The target is a BLUF domain-containing protein from Jiella.

Target sequence: MRHISYTSMANELTQDEFSGILAHARQANEERQICGAIAFDGRMITQILQGPATEVDELYLRIQSDRRHTGVVLQSRADIDASQFEGFGLTRMTPSDLFMIAMTIEERYGAGDSSAVPLFGRVS

Starting binder sequence: QRVRSRRFKEYVLRRLRRAAKGLSSEDRERILEILRRGKEEGDEDRAVDELSDFARTTENKPALAFLILVLIFLSGGFEGAIDYVIDILER

Here is the predicted structure of the unmutated complex.
């Protein structure tokens, strides 16, 4: 099972636009057995995605080409035993808070610095 | 809670120092100017807005990776966070 997290800059999304993105993501992720959380503070988006490795990796490629945000930076990546989330949804946490959770998950599984996909010329 | 916050701070600072090595002199100086002005004027919100605009517009991936980490660090609520980033860029 794959865990990833990323942070990106939102491209001036209205509340209605973000709500629509979230509703589609919820349904699509449920169909692919992808769970996790998304945080949005009006400026940054941080997301945790956990599920079958192929589905998560394919979803991340689509996220990188989504024009509704820019500057997608992978923050953590690990192979995990089981999901830490019961579905996918919006959290009230900030992107920074969700980043902290993703870091803790990565460290728990011991795959962080040595196995993670480089975050822009990742320098650990 | 305090121990957890300290560990997060040390982790992000380590990532910031590594990412800073990838910055061009131009990008380093631009980010430093934004932070210095924000500190001098006591206007962190303006600094965050300017850094955010830079992150949305840059085509340089090293700058983007660094800027995202700065924005995460500043949003963490640590007192003196701007000073830590300025220190990294001045070294």
């Amino acid at each position: 099972m794959r865990h990833i997290s990323y942070t990106s800059m939102a491209n001036e999304l209205t509340q209605d636009e973000f709500s629509g993105i979230l509703a589609h993501a919820r349904q699509a992720n449920e169909e692919r057995q992808i769970c996790g959380a998304i945080a949005f503070d009006g400026r940054m988006i941080t997301q945790i995605l956990q599920g079958p490795a192929t589905e998560v990796d394919e979803l991340y490629l689509r996220i990188q080409s989504d024009r509704r945000h820019t500057g997608v930076v992978l923050q953590s990546r690990a192979d995990i035993d089981a999901s830490q989330f019961e579905g996918f949804g919006l959290t009230r946490m900030t992107p920074s808070d969700l980043f902290m959770i993703a870091m803790t998950i990565e460290e728990r599984y011991g795959a962080g610095d040595s196995s993670a996909v480089p975050l822009f010329g990742r320098v650990s | 809670q305090r121990v957890r916050s300290r560990r997060f701070k040390e982790y992000v600072l380590r990532r910031l120092r590594r990412a800073a090595k990838g910055l061009s002199s131009e990008d380093r100086e631009r980010i430093l100017e934004i932070l210095r002005r924000g500190k001098e004027e006591g206007d962190e919100d303006r600094a965050v807005d300017e850094l955010s605009d830079f992150a949305r517009t840059t085509e340089n991936k090293p700058a983007l990776a660094f800027l995202i980490l700065v924005l995460i660090f500043l949003s963490g609520g640590f007192e003196g966070a701007i000073d830590y980033v300025i220190d990294i860029l001045e070294r």

All structures and outcomes here are computational predictions, and none comes from an experiment.

Round 1. How should the binder substitutions D49->Y/S52->K be categorised: affinity-enhancing, affinity-reducing or affinity-neutral?

Result: Strongly affinity-reducing, by prediction. In the starting binder, both helix 3 residues engage the target's R43, D49 through a salt bridge and S52 through a hydrogen bond. The variant cannot be placed reliably on the target. Removing an acid and adding a positive charge beside an arginine may be responsible. The starting design remains the current lead.

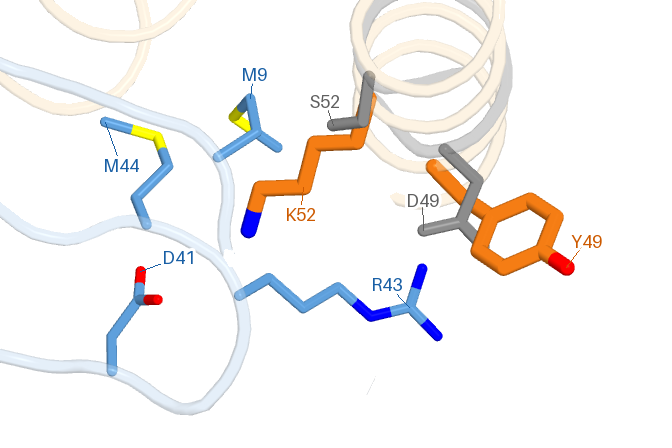
D49->Y/S52->K near target M9, D41, R43 and M44, with old side chains gray, new ones orange and target residues blue. These views use one predicted model apiece and draw its polar contacts as dashes; the discussion ignores those that don't recur across predictions.

Round 2. Does S75->Q improve complementarity with the target?

Result: Yes, predicted binding improves. Serine at this helix 4 position only grazes target S96. The longer glutamine rests against T94 and S96 and hydrogen-bonds to D41 and the S96 backbone, so its reach probably helps here. This variant becomes the current lead.

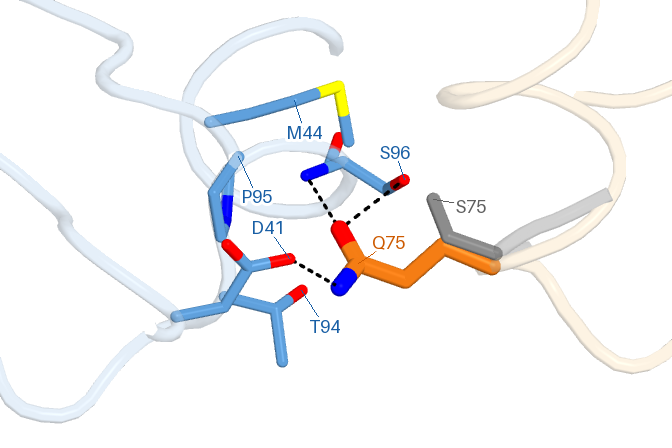
S75->Q with target D41, T94 and S96.

Round 3. Is binding lost with L71->M?

Result: No, it is predicted to be preserved. Both hydrophobic side chains lie against target M9 and M44 from helix 4. Elsewhere, binder S52 loses its hydrogen bond to target R43, while binder R56 no longer sits near that like charge. The lead keeps L71.

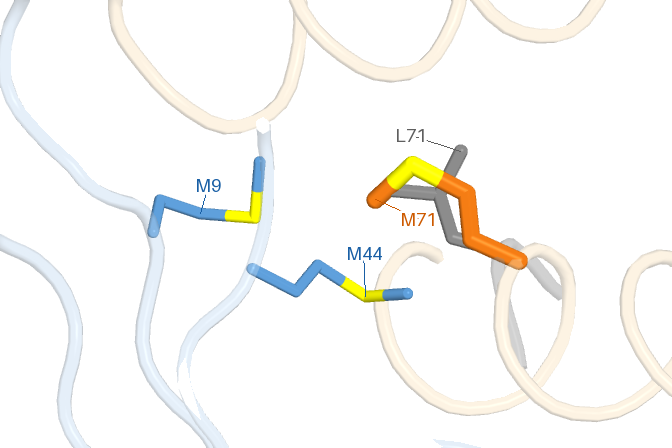
L71->M with target M9 and M44.

Round 4. Does Y11->W enhance affinity, reduce it or leave it alone?

Result: It reduces predicted affinity. In helix 1, tryptophan meets the same target residues as tyrosine, F99 and M103, so the contacts do not explain the drop. Y11 stays.

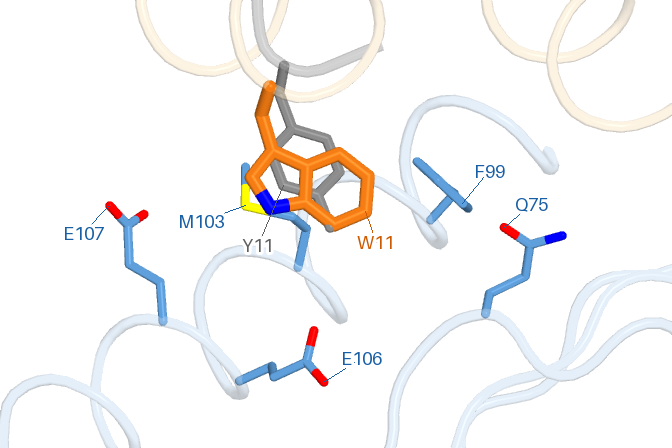
Y11->W with target F99, M103 and E106.

Round 5. Does V48->K/L64->Y make for a better fit at the interface?

Result: Yes, modelled binding improves. On helix 4, L64 touches only target G71 and V73. Tyrosine spreads across M9 and the stretch from T70 to V73, hydrogen-bonding to T70 and to the backbones of M9 and G71. On helix 3, K48 has less contact with target R43 than valine does. The tyrosine looks the likelier source of the gain, but the pair is not separated here. Both substitutions join Q75 in the current lead.

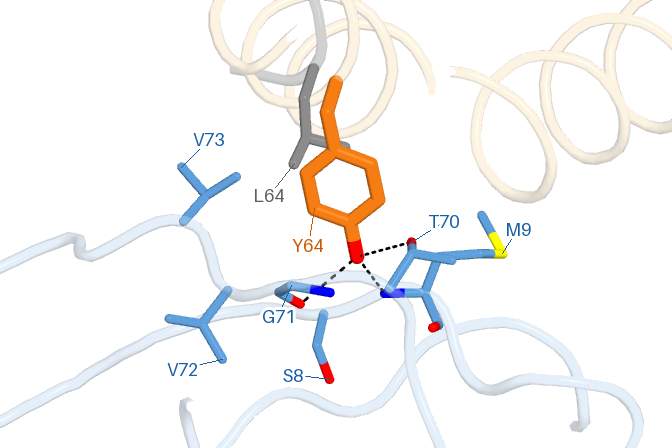
L64->Y with target M9 and T70 through V73.

Round 6. Does the reversion Q75->S cost binding?

Result: No, predicted binding holds. Serine gives up the hydrogen bonds to target D41 and S96, while binder R15 gains contact with the target's own Q75. The glutamine's earlier benefit seems to depend on its surroundings, perhaps mattering less with K48 and Y64 present. The lead retains it.

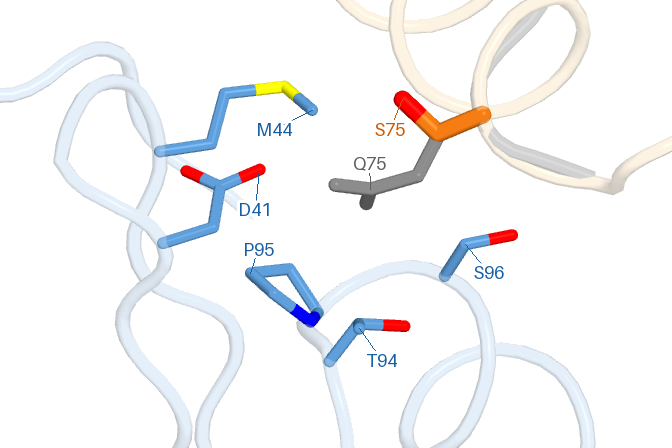
Q75->S with target D41, T94 and S96.

Round 7. Is R7->V affinity-enhancing, affinity-reducing or affinity-neutral?

Result: Affinity-reducing, as computed. R7 in helix 1 forms a salt bridge with target E107, whereas the short, uncharged valine just brushes M103. Binder F8 also loses its contact with M103. The missing charge pair is a plausible cause, and R7 stays.

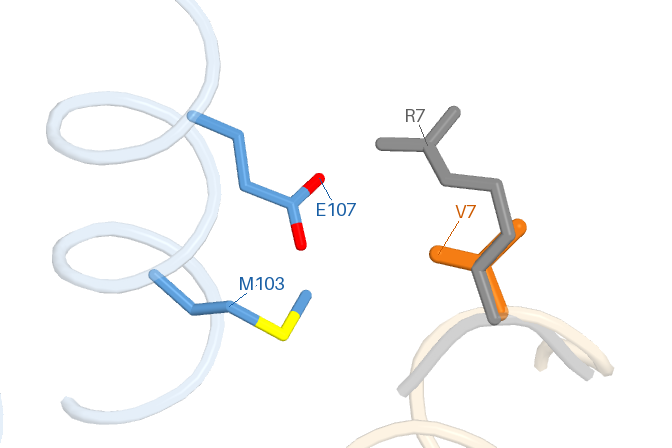
R7->V with target M103 and E107.

Round 8. Does R15->F improve complementarity?

Result: No, predicted binding is essentially unchanged. From helix 1, arginine hydrogen-bonds to the backbone of target L74 and Q75. Phenylalanine simply leans on that glutamine, while binder V12 and L69 pick up contact with target F99. The added packing may offset the lost bonds. The lead keeps R15.

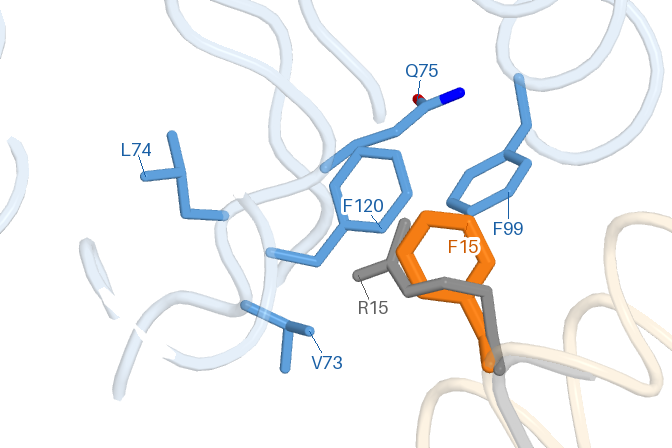
R15->F with target L74, Q75 and F99.

Round 9. Is binding lost with F8->T/Y64->L?

Result: Yes, predicted binding declines sharply. F8 in helix 1 covers target F99, M100 and M103, but threonine reaches only M100. Leucine at 64 retreats to G71 and V73 and cannot make the tyrosine's hydrogen bonds. Stripping aromatic rings from separate patches probably explains the large loss, though the share of each is unknown. Neither substitution is kept.

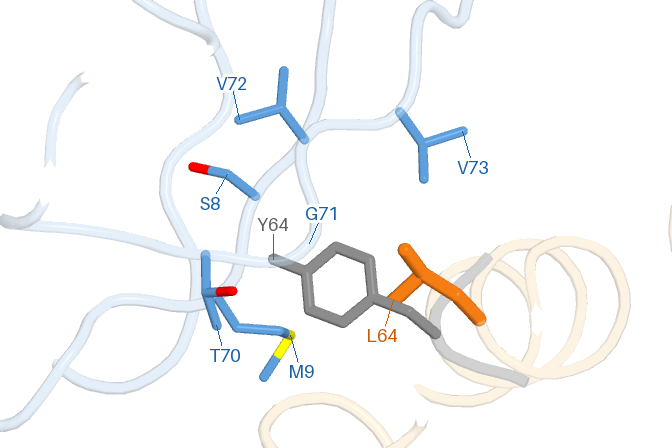
Y64->L with target M9 and T70 through V73.

Round 10. Which category fits Y64->R/Q75->Y: enhancing, reducing or neutral?

Result: Reducing, for predicted affinity. Like leucine, R64 contacts just target G71 and V73, suggesting that length is no substitute for a ring with a hydroxyl. Binder Y75 trades the glutamine's partners, target D41, T94 and S96, for packing and a hydrogen bond with R43. Either change could contribute, and the lead stands.

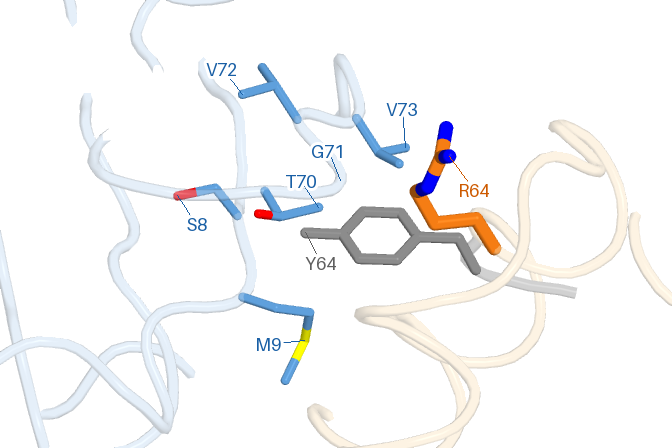
Y64->R with target M9 and T70 through V73.

Round 11. Does K48->L suit the target surface better?

Result: No, computed binding worsens. Both side chains only skim target R43, so direct contacts offer no explanation. Farther away, binder F8 loses target M103 and binder Y11 loses a hydrogen bond to target E106. K48 stays, and this result cautions against giving Y64 all the credit for round 5.

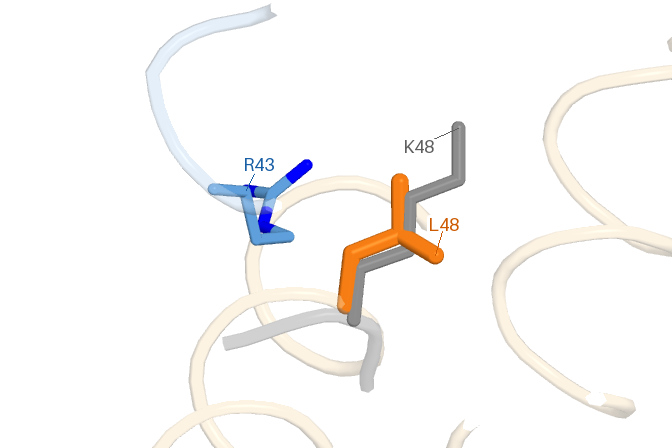
K48->L with target R43.

Round 12. Does D49->Y/G76->K give up any binding?

Result: No, it is preserved in the prediction. Y49 loses the salt bridge to target R43 and finds no stable partner. On helix 4, where glycine hardly meets S96, K76 lies along target S96 and M100 and forms a salt bridge with D97. One charge pair may compensate for the other. Y49 is thus tolerable in this setting, which casts some suspicion on K52 in round 1. The lead is unchanged.

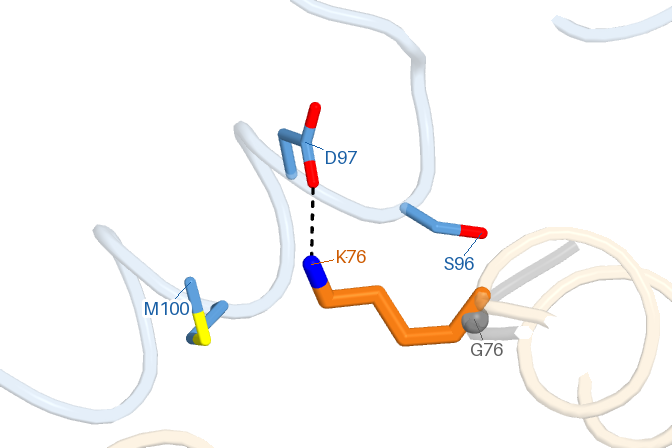
G76->K with target S96, D97 and M100.

Round 13. Does R15->M/Q75->N raise affinity, lower it or have no effect?

Result: It lowers predicted affinity. M15 exchanges the backbone hydrogen bonds to target L74 and Q75 for contact with F99. Binder N75, shorter than glutamine, makes only glancing contact with target D41, M44 and S96. Each position tolerates a different substitution on its own, so the cost may come from losing both sets of bonds, or from these particular replacements. Neither is adopted.

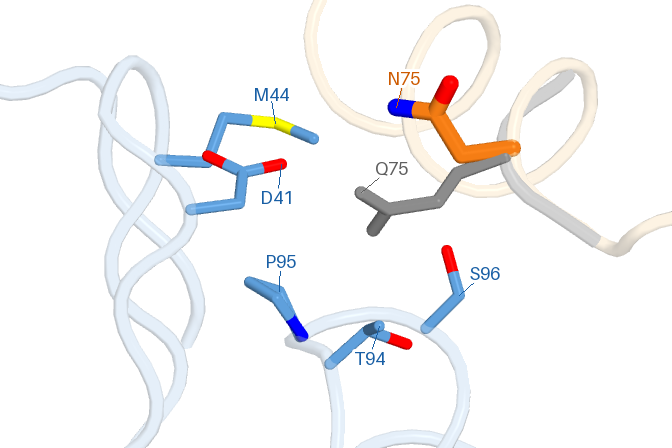
Q75->N with target D41, M44 and S96.

Round 14. Is complementarity improved by R56->M/Q75->Y?

Result: No, binding is predicted to worsen. On helix 3, M56 keeps contact with target M9 and adds R43, but lacks the arginine's hydrogen bond to the A10 backbone. Binder Y75 this time scarcely reaches target S96. The lost polar contacts may matter, though the two effects cannot be told apart. The lead carries on as before.

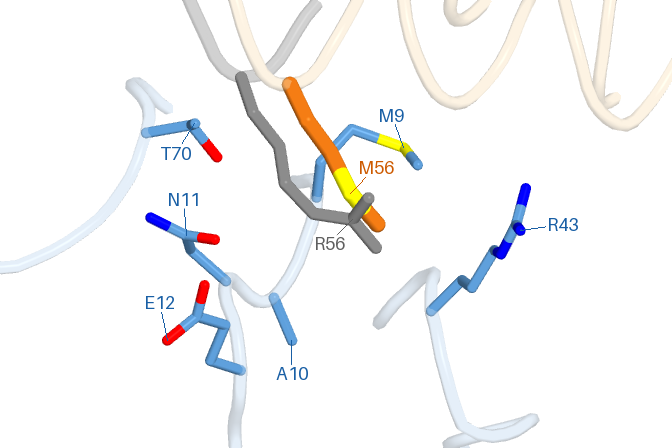
R56->M with target M9, A10 and R43.

Round 15. Is binding lost with R4->E/F8->V?

Result: Yes, modelled binding declines. Position 4 in helix 1 lies at the fringe of the interface, near target T104, with either charge. V8, like threonine earlier, keeps target M100 but loses F99 and M103, and binder Y11 also slips off F99. The smaller side chain at 8 is the likelier cause, although the charge reversal could contribute. Both are set aside.

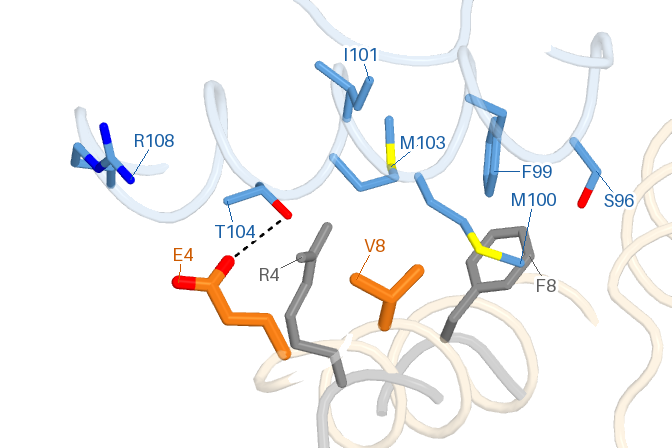
R4->E/F8->V with target F99, M100, M103 and T104.

Round 16. How would R7->E/Y11->R be classed for its effect on affinity?

Result: Affinity-reducing, according to the prediction. E7 puts a negative charge beside target E107, its former salt-bridge partner. R11 takes over that bridge and still touches M103, but gives up the tyrosine's contact with F99 and hydrogen bond to E106. Even with a new bridge from binder R15 to E106, the charge pairs apparently do not make up for these changes. R7 and Y11 stay.

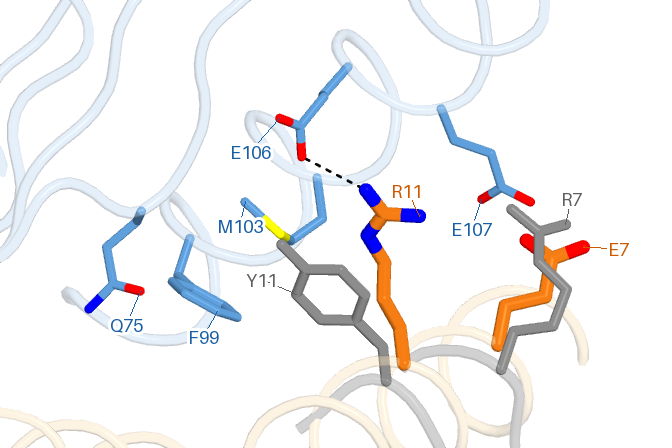
R7->E/Y11->R with target F99, M103, E106 and E107.

Round 17. Does I68->T improve the fit to the target?

Result: No, predicted binding worsens. From helix 4, isoleucine sits against the target strand residues T7, M9 and V73. The smaller, more polar threonine retains only M9, probably leaving this patch poorly covered. The lead keeps I68.

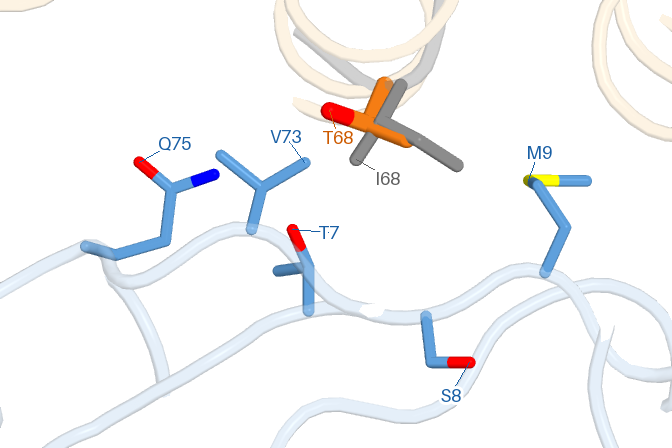
I68->T with target T7, M9 and V73.

The best design overall is the lead from round 5, carrying V48->K/L64->Y/S75->Q. Its interface is modelled with confidence, and it is predicted to bind far better than the starting design.

Final binder sequence: QRVRSRRFKEYVLRRLRRAAKGLSSEDRERILEILRRGKEEGDEDRAKDELSDFARTTENKPAYAFLILVLIFLQGGFEGAIDYVIDILER

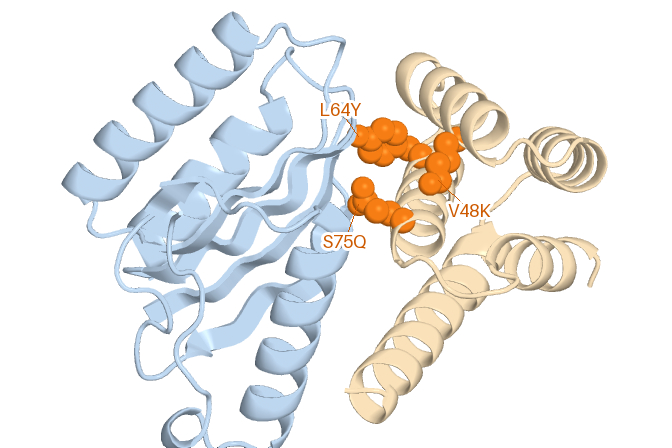
The final complex, with the target pale blue, the binder pale orange and side chains that differ from the start shown as orange spheres.

What does this target want from a binder?

The predictions favor hydrophobic coverage of two patches, with polar contacts at their edges. On binder helix 1, they favor aromatic F8 and Y11 over the target helix bearing F99, M100 and M103, with a positive R7 facing E107. On helix 4, they favor Y64, whose ring and hydroxyl suit target M9 and T70 through V73, and a sizeable nonpolar I68 over the neighboring strands. Binder I72, never varied, spans target T7, M44, P95, S96 and F99.

On helix 3, the preferred design keeps D49 and S52 toward target R43, and R56 toward M9 and A10, although these are varied only in pairs. Lysine beats leucine at 48 for unclear reasons. Binder Q75 helps early but is later replaceable by serine, and position 71 accepts methionine and position 15 phenylalanine.

The predictions argue against valine at 7, tryptophan at 11 and threonine at 68. On the weaker evidence of paired substitutions, they also argue against a small residue at 8, an acid facing target E107, leucine or arginine at 64, and a lysine at 52 with no acid at 49 beside target R43.